Scientist: The target is a solute-binding protein family 3/N-terminal domain-containing protein from the Terrabacteria group: MNARYPAVLTLLAIAIAACIPQPPEETPTPTPRATSARPRFELATYMYALQTKGRIRIGVLDKAIPFAVHDSSGLRTGFEVDLGRELAKAIFGPQQDPDSVIEWVSVDPTTAVSALTTLRADVTIARLAAPAAGTGSDAPIDLTDPYFLTGERILVKSSNAEIKDLPDLDTQTVCVQRDTAVAEHVVEASAFARTLALDTYASCLGALRQGQVDAIGADEAILWNLVKLDPDTKLVGRFVTTERYSIGMKKNAAGDRQGFLPFLNAWLADAIRDGTWARLYAQDIKTYSGETKTTPSQ

The starting design is a 77-residue minibinder: SIRKFKNAKEFYQWVFVQLIDAILKIQMGDVSFEEGAELLKKTLEEILENLDALPEETKKEFSEVIEIAEKTVKALS

Modelled complex:
């Protein structure tokens, strides 16, 4: 390999891999499971209706690594996708191949709520933020307890020994993407931090590498991807802001979603408590984050 | 558009930023597979156009980048 420009050659390879169709992944041979009874639900509940229909429609994002990816071969992967597969097992039983009962519905930030209210999806697992009050008759949908805690954080060069947490941002220059609220959030968290707004996080990374800025402030998932693209960087410190993601569903009206929200909350609490959540995190997120993460209910 | 670069290092830094930006949009943006492939193609075409405008001695430093980018644009066409 020509050592003169190794980072550019590496980025070319990454970009090409993201765009070139991959061979279809072989379907794993199902592993025989210990026999367990199909879950039983009360006749009037939505879980019973879903079992009877034999299908659940799950709204997920298409391009939100590492939460949800819909690749060129038609395969869906990621933490939110796998959480949906676990939900399907909780409704249809562990013997059922979850992909045979799930109808995946593509959503984005502007359509995730309407997919629920117009009945295109039964649930969305699509980084929907929990409302501040957690309740309210004004909300267009119901949200479960959170399945993921995240927020904005700080990225620095791996060699940076001066910035370890938010108070260390005093007199430092934090690059942010123009037209985001991150600059205001950084200053609220560290009043003497300076900010520089650039058009893209790619430009922020360029500026960081050249020593023009000391740090980058962004949503945590963006920073995980920047670390993947430039391993000489690291995340530091606590969240600048926090955000909680919840599963969305249509509000129960006249029994049309009877028992569904309590079921989803109980199932999610069990998944967090029994290690399922931690397994999915280790499988899907930790390879990007490089970090162990506290479960949402701790 | 054609940019002016003072030296090979400045061009390299510009290419680095272009590739990072494209990768983030493809991996994190609301783009279809077809839109992502077109974005990469256009990014590489812009890089090649700007590289072609460089002095020949500077262009030689990027011969491997040129080869890979040209092959990729052809594959995406």
């Amino acid at each position: 390999m020509n050592a003169r420009y190794p980072a550019v050659l590496t980025l070319l390879a990454i970009a090409i891999a993201a765009c070139i169709p991959q061979p279809p992944e072989e379907t794993p041979t199902p592993t025989p499971r210990a026999t367990s009874a199909r879950p039983r639900f009360e006749l009037a509940t939505y879980m019973y209706a879903l079992q009877t229909k034999g299908r659940i429609r799950i709204g997920v994002l298409d391009k939100a690594i590492p939460f949800a990816v819909h690749d060129s071969s038609g395969l869906r992967t990621g933490f939110e996708v796998d959480l949906g597969r676990e939900l399907a097992k909780a409704i249809f039983g562990p013997q059922q191949d979850p992909d045979s009962v799930i109808e995946w519905v593509s959503v984005d930030p502007t359509t995730a709520v309407s997919a629920l209210t117009t009945l295109r999806a039964d649930v969305t697992i699509a980084r929907l933020a929990a409302p501040a009050a957690g309740t309210g008759s004004d909300a267009p949908i119901d949200l479960t307890d959170p399945y993921f805690l995240t927020g904005e954080r700080i990225l620095v060069k791996s060699s940076n020994a001066e910035i370890k947490d938010l108070p260390d941002l005093d007199t430092q220059t934090v690059c942010v993407q123009r037209d985001t609220a991150v600059a205001e959030h950084v200053v609220e968290a560290s009043a003497f931090a300076r900010t520089l707004a650039l058009d893209t996080y790619a430009s922020c990374l360029g500026a960081l590498r050249q020593g023009q800025v000391d740090a980058i402030g962004a949503d945590e998932a963006i920073l995980w991807n920047l670390v993947k693209l430039d391993p000489d960087t690291k995340l530091v410190g606590r969240f600048v802001t926090t955000e909680r993601y919840s599963i969305g569903m249509k509000k129960n009206a006249a029994g049309d979603r009877q028992g569904f929200l309590p079921f989803l909350n109980a199932w999610l609490a069990d998944a967090i408590r029994d290690g399922t959540w931690a397994r999915l995190y280790a499988q899907d997120i930790k390879t990007y984050s490089g970090e162990t993460k506290t479960t949402p209910s701790q | 558009s054609i940019r002016k670069f003072k030296n090979a290092k400045e061009f390299y830094q510009w290419v680095f930023v272009q590739l990072i930006d494209a990768i983030l949009k493809i991996q994190m943006g609301d783009v279809s597979f077809e839109e992502g492939a077109e974005l990469l193609k256009k990014t590489l075409e812009e890089i090649l156009e700007n590289l072609d405008a460089l002095p020949e001695e500077t262009k030689k430093e990027f011969s491997e980048v040129i080869e890979i980018a040209e092959k990729t644009v052809k594959a995406l066409s």

What does the site look like?

Colleague: The structures and outcomes here all come from computed predictions of the interface, with nothing measured. The binder's first helix lies between a hydrophobic target helix, bearing Val8, Leu11, Leu12 and Ala15, and a target surface including Ala202, Leu205, Arg209 and Leu229. The binder's second and third helices cover more of that hydrophobic helix.

Scientist: Each round compares a substitution with the incumbent, the best design so far. What does D21P do?

Colleague: Predicted binding is far weaker, so the starting design stays. Binder Asp21, in the first helix, rests against target Ala202, while the proline variant cannot be placed reliably. Proline lacks a backbone amide hydrogen, so it probably disturbs this helix.

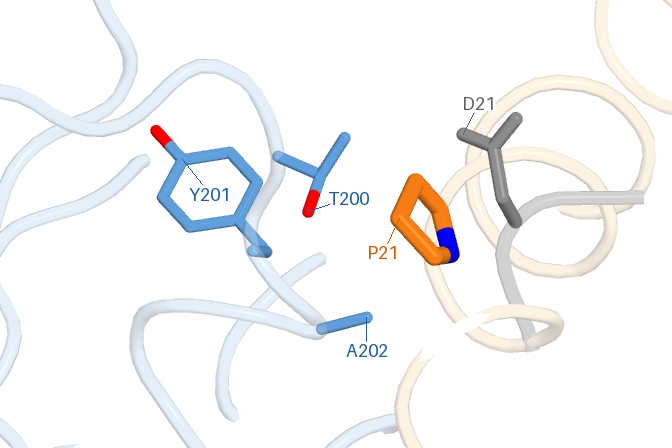
Binder substitution D21P near target Thr200, Tyr201 and Ala202, with the old side chain gray, the new one orange and target residues blue. Here and below, any dashes link polar atoms that lie close in one sampled model; the text counts only contacts that most of the models share.

Scientist: And D21L, at the same position?

Colleague: That is a poorer predicted binder, and Asp21 stays. The pose is again uncertain, leaving no new contacts to interpret. Leucine suits helices, so the two results together suggest that aspartate's small, polar side chain matters beside target Ala202.

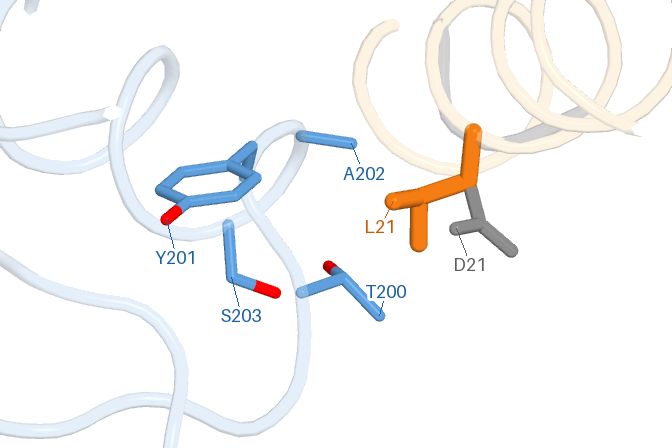
Binder substitution D21L near target Thr200, Tyr201, Ala202 and Ser203.

Scientist: What about A37K, in the second helix?

Colleague: Predicted binding is essentially unchanged, and the incumbent stands. Both alanine and lysine only graze target Cys19, which suggests a peripheral position. Binder Ile26 loses contact with target Cys19, and binder Met28 with target Ile222, at no evident cost.

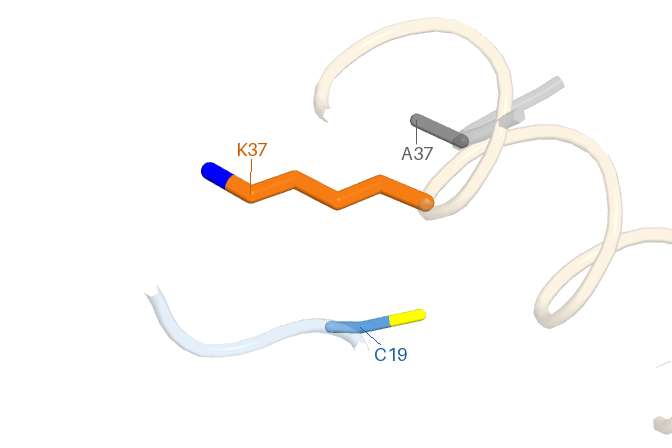
Binder substitution A37K beside target Cys19.

Scientist: How does I20M fare, in the first helix?

Colleague: The modelled interface deteriorates, so methionine is dropped. Binder Ile20 sits in a hydrophobic pocket formed by target Leu11, Ala202, Leu205 and Leu229. The longer methionine may fit poorly there, though without a dependable pose that is only an inference.

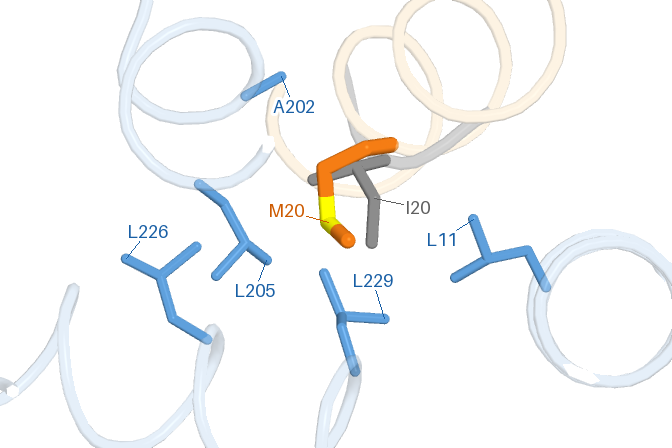
Binder substitution I20M among target Leu11, Ala202, Leu205, Leu226 and Leu229.

Scientist: What happens with Y12E, earlier in that helix?

Colleague: The modelled interface improves greatly, and this becomes the incumbent. Binder Tyr12 lies against target Tyr5 and Val8. Glutamate keeps those contacts and adds a salt bridge to target Arg209. Binder Gln13 also gains hydrogen bonds to target Arg209 and the backbone of target Gly206, while binder Val65 meets target Leu12. Pairing a negative charge with that arginine plausibly secures the polar rim of the site.

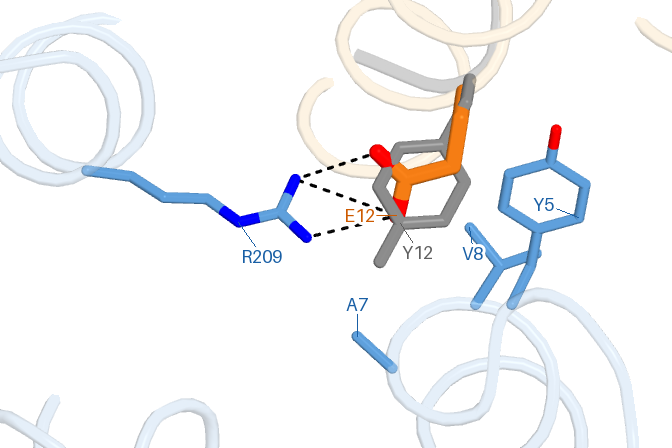
Binder substitution Y12E near target Tyr5, Ala7, Val8 and Arg209.

Scientist: With binder Glu12 carried forward, what does L40W do?

Colleague: It makes little difference to predicted binding, and leucine stays. Binder Leu40, in the second helix, touches target Ala15 and Cys19, whereas tryptophan touches target Leu12 and Ala15. Binder Ile23, Val65 and Thr72 lose contact with target Ile14, Leu12 and Ile16, respectively. The extra bulk seems to rearrange the packing without a net benefit.

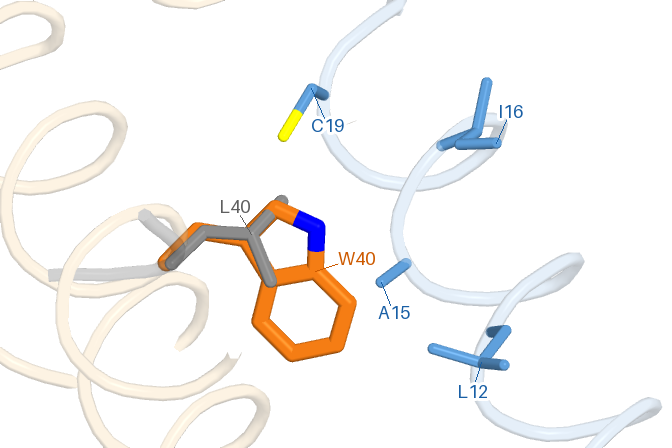
Binder substitution L40W beside target Leu12, Ala15, Ile16 and Cys19.

Scientist: And G29Y, in the loop after the first helix?

Colleague: Predicted binding is weaker, so glycine is retained. Neither residue does more than brush target Lys63, and binder Gln27 loses its packing against target Ile65. The loop may need glycine's backbone flexibility to position its neighbours.

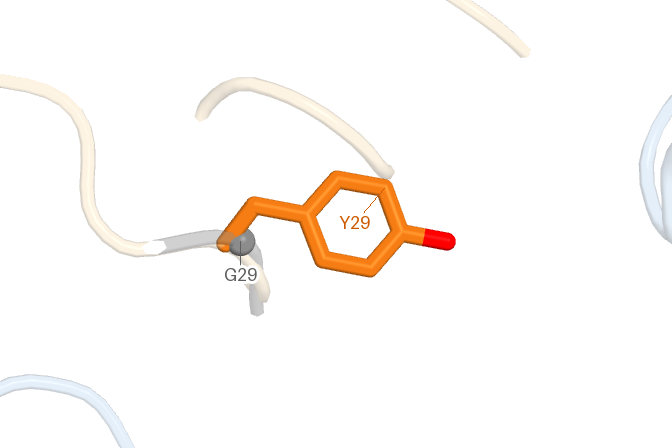
Binder substitution G29Y, with no target residue close enough to be drawn.

Scientist: What comes of I20V?

Colleague: It is a better predicted binder and takes over as the incumbent. Valine meets the same target residues as isoleucine, Leu11, Ala202, Leu205 and Leu229, so the contacts alone don't explain the gain. Taken with the methionine result, it suggests a tight pocket that prefers a compact, branched side chain.

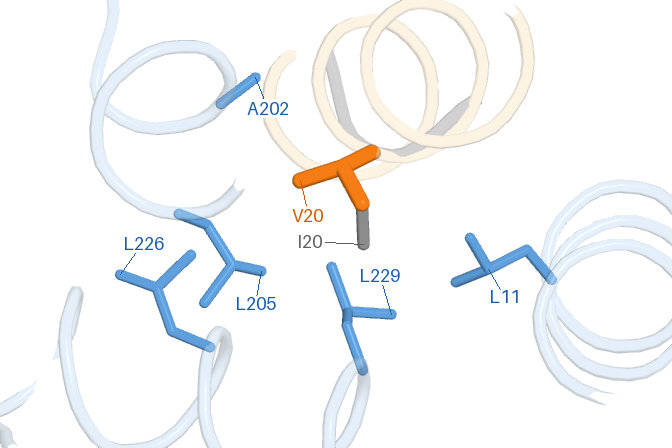
Binder substitution I20V among target Leu11, Ala202, Leu205, Leu226 and Leu229.

Scientist: The incumbent now carries Y12E+I20V. How about E64H, in the third helix?

Colleague: The modelled interface holds level, and glutamate stays. Either side chain leans on target Leu9. That neighbour is nonpolar, which may be why removing the negative charge matters so little.

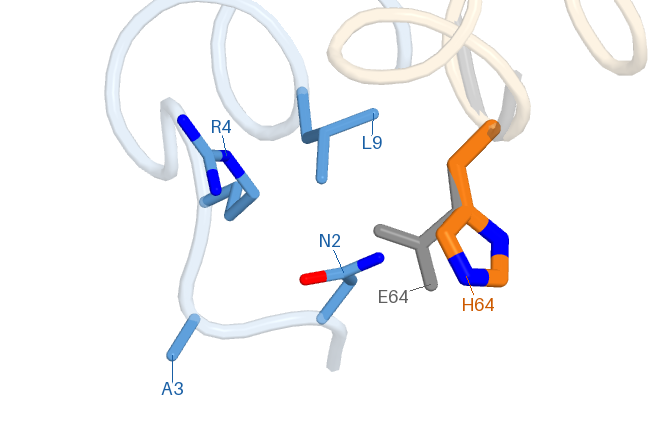
Binder substitution E64H near target Asn2, Ala3, Arg4 and Leu9.

Scientist: What does F16Y do in the first helix?

Colleague: Predicted binding is about the same, so it isn't adopted. Binder Phe16 nestles among target Ala7, Leu11, Leu205, Arg209 and Asp230. Tyrosine preserves that packing, reaches target Gly206 and hydrogen-bonds to target Asp230. The new bond may only repay the cost of taking the hydroxyl out of water.

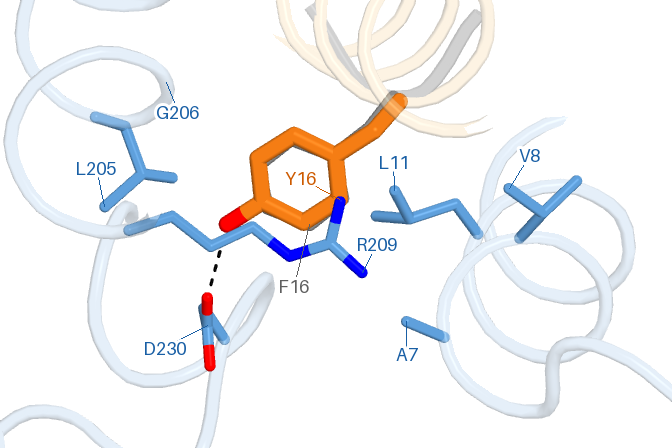
Binder substitution F16Y among target Ala7, Leu11, Leu205, Gly206, Arg209 and Asp230.

Scientist: And F33D, in the second helix?

Colleague: It is a comparable predicted binder, leaving the incumbent in place. Binder Phe33 lies against target Cys19, Pro21 and Ser72. Aspartate gives up that packing for a salt bridge to target Lys63, and the exchange appears roughly even.

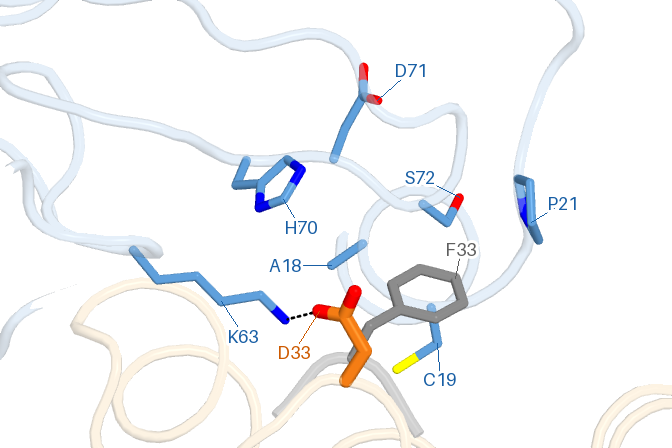
Binder substitution F33D near target Cys19, Pro21, Lys63 and Ser72.

Scientist: How does the round with F16N go?

Colleague: The modelled interface deteriorates sharply, and phenylalanine stays. Of the target residues around the ring, asparagine reaches only Leu11. Binder Glu12 loses its contact with target Val8 and its salt bridge to target Arg209, and binder Gln13 loses its bond to target Gly206. Farther along, binder Asp21 meets target Thr200 and binder Met28 meets target Ile65, but binder Asp30 approaches the similarly charged target Asp108. A small polar residue probably underfills the site and lets the helix shift.

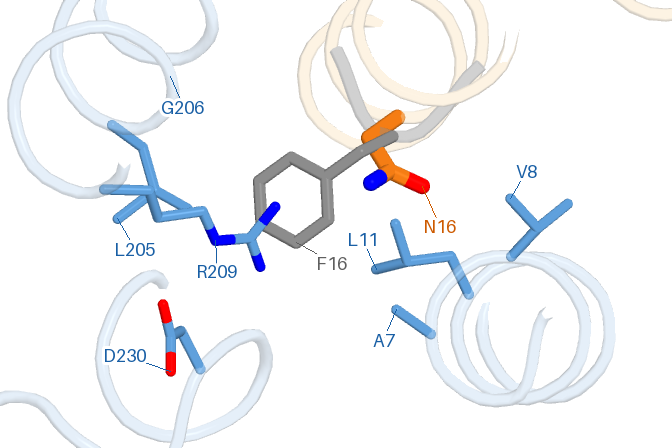
Binder substitution F16N among target Ala7, Leu11, Leu205, Gly206, Arg209 and Asp230.

Scientist: What about F16R?

Colleague: It is a far poorer predicted binder and is set aside. Arginine touches target Ala7, Val8, Leu11 and Arg209 and forms a salt bridge with target Asp230. However, it loses the ring's contact with target Leu205 and puts positive charge beside target Arg209. Binder Glu12 loses its salt bridge, and binder Gln13 lets go of target Gly206 and Gln210. New packing of binder Ile26 against target Ala18 and Cys19, and binder Glu61 against target Tyr5, doesn't compensate. Together, the variants suggest that an aromatic ring here both fills the site and supports the neighbouring polar bonds.

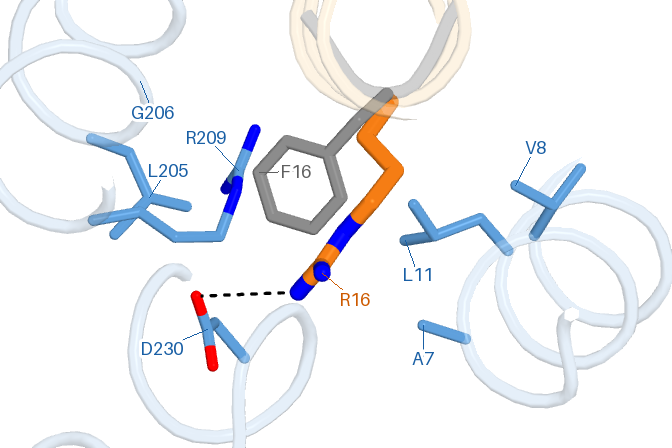
Binder substitution F16R among target Ala7, Val8, Leu11, Leu205, Arg209 and Asp230.

Scientist: What happens with D30N, in the loop?

Colleague: Predicted binding is stronger, making this the incumbent. Binder Asp30 has no consistent partner on the target. Asparagine rests against target Leu61 and hydrogen-bonds to the backbone of target Asp62, Lys63 and Val107, while its own backbone bonds to that of target Lys63. Binder Ile26 gains contact with target Cys19, and binder Met28 trades target Ile222 for Ala64 and Ile65. A neutral amide can donate hydrogen bonds and probably settles more easily than a carboxylate near target Asp62 and Asp108.

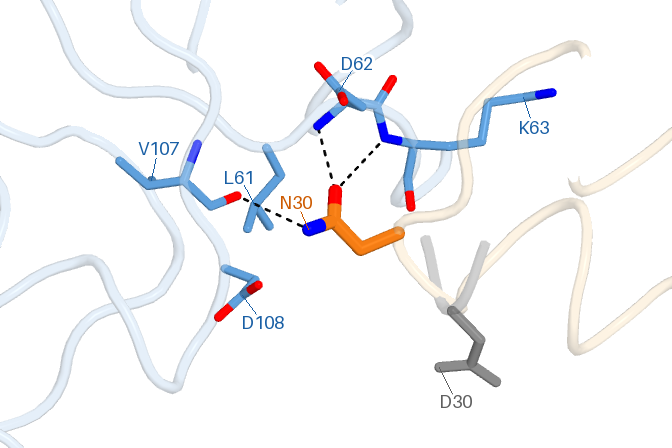
Binder substitution D30N near target Leu61, Asp62, Lys63, Val107 and Asp108.

Scientist: On top of Y12E+I20V+D30N, what does L19I do?

Colleague: There is no appreciable change in predicted binding, so leucine stays. At this first-helix position, both isomers contact target Leu11 and Leu12, and either shape seems adequate. Elsewhere, binder Leu24 picks up target Tyr201 while binder Ile26 loses target Cys19.

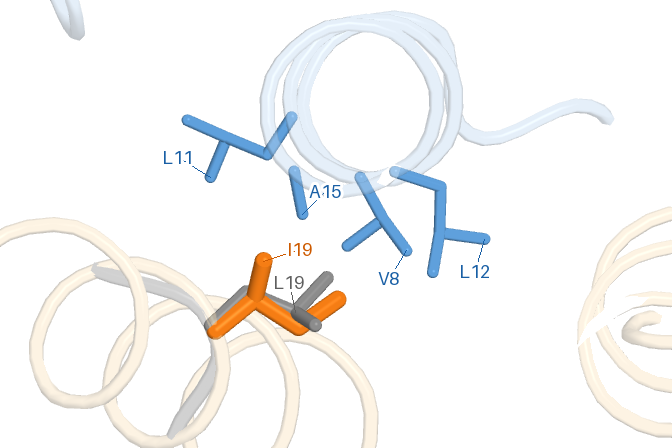
Binder substitution L19I beside target Val8, Leu11, Leu12 and Ala15.

Scientist: And F33M?

Colleague: The modelled interface is about as good as before, and the incumbent holds. Binder Phe33 now touches target Cys19, Ile20, Pro21 and Ser72, while methionine touches target Cys19, Asp71 and Ser72. Along with the aspartate result, that suggests this position accepts quite different chemistry.

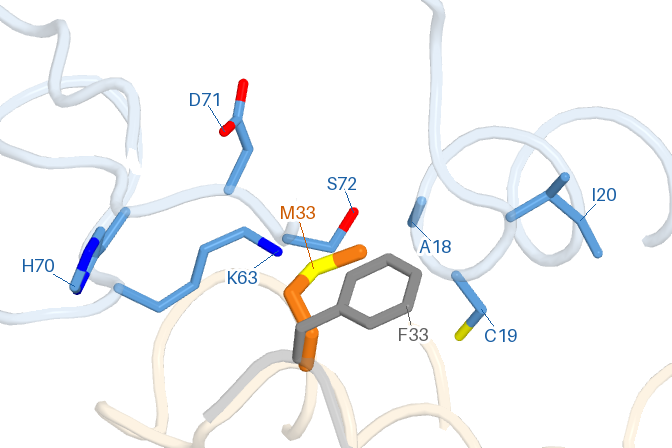
Binder substitution F33M near target Cys19, Ile20, Asp71 and Ser72.

Scientist: Which design ranks best overall?

Colleague: The one carrying Y12E+I20V+D30N, a far better predicted binder than the start: SIRKFKNAKEFEQWVFVQLVDAILKIQMGNVSFEEGAELLKKTLEEILENLDALPEETKKEFSEVIEIAEKTVKALS

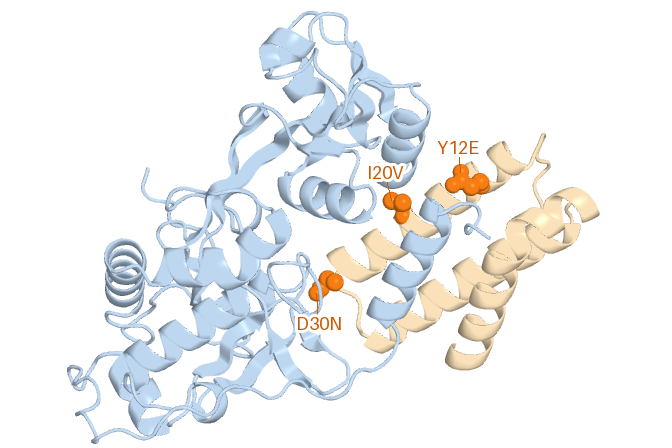
The whole final complex, with the target pale blue, the binder pale orange and the side chains of Y12E+I20V+D30N as orange spheres.

Scientist: So what does this target want from a binder?

Colleague: The predictions favor a first helix with a hydrophobic centre and polar anchors at either end. In the centre, they favor an aromatic ring at binder position 16, against target Leu11 and Leu205, and a compact valine at binder position 20. At one end, glutamate at binder position 12 pairs with target Arg209, supported by binder Gln13. At the other, asparagine at binder position 30 bonds to the backbone of the target's loops. Binder positions 19, 33, 37, 40 and 64 tolerate the substitutions tried, without gain.

In the binder, the predictions argue against a small polar or positive residue at 16, methionine at 20, proline or leucine in place of Asp21, and a bulky tyrosine in place of Gly29.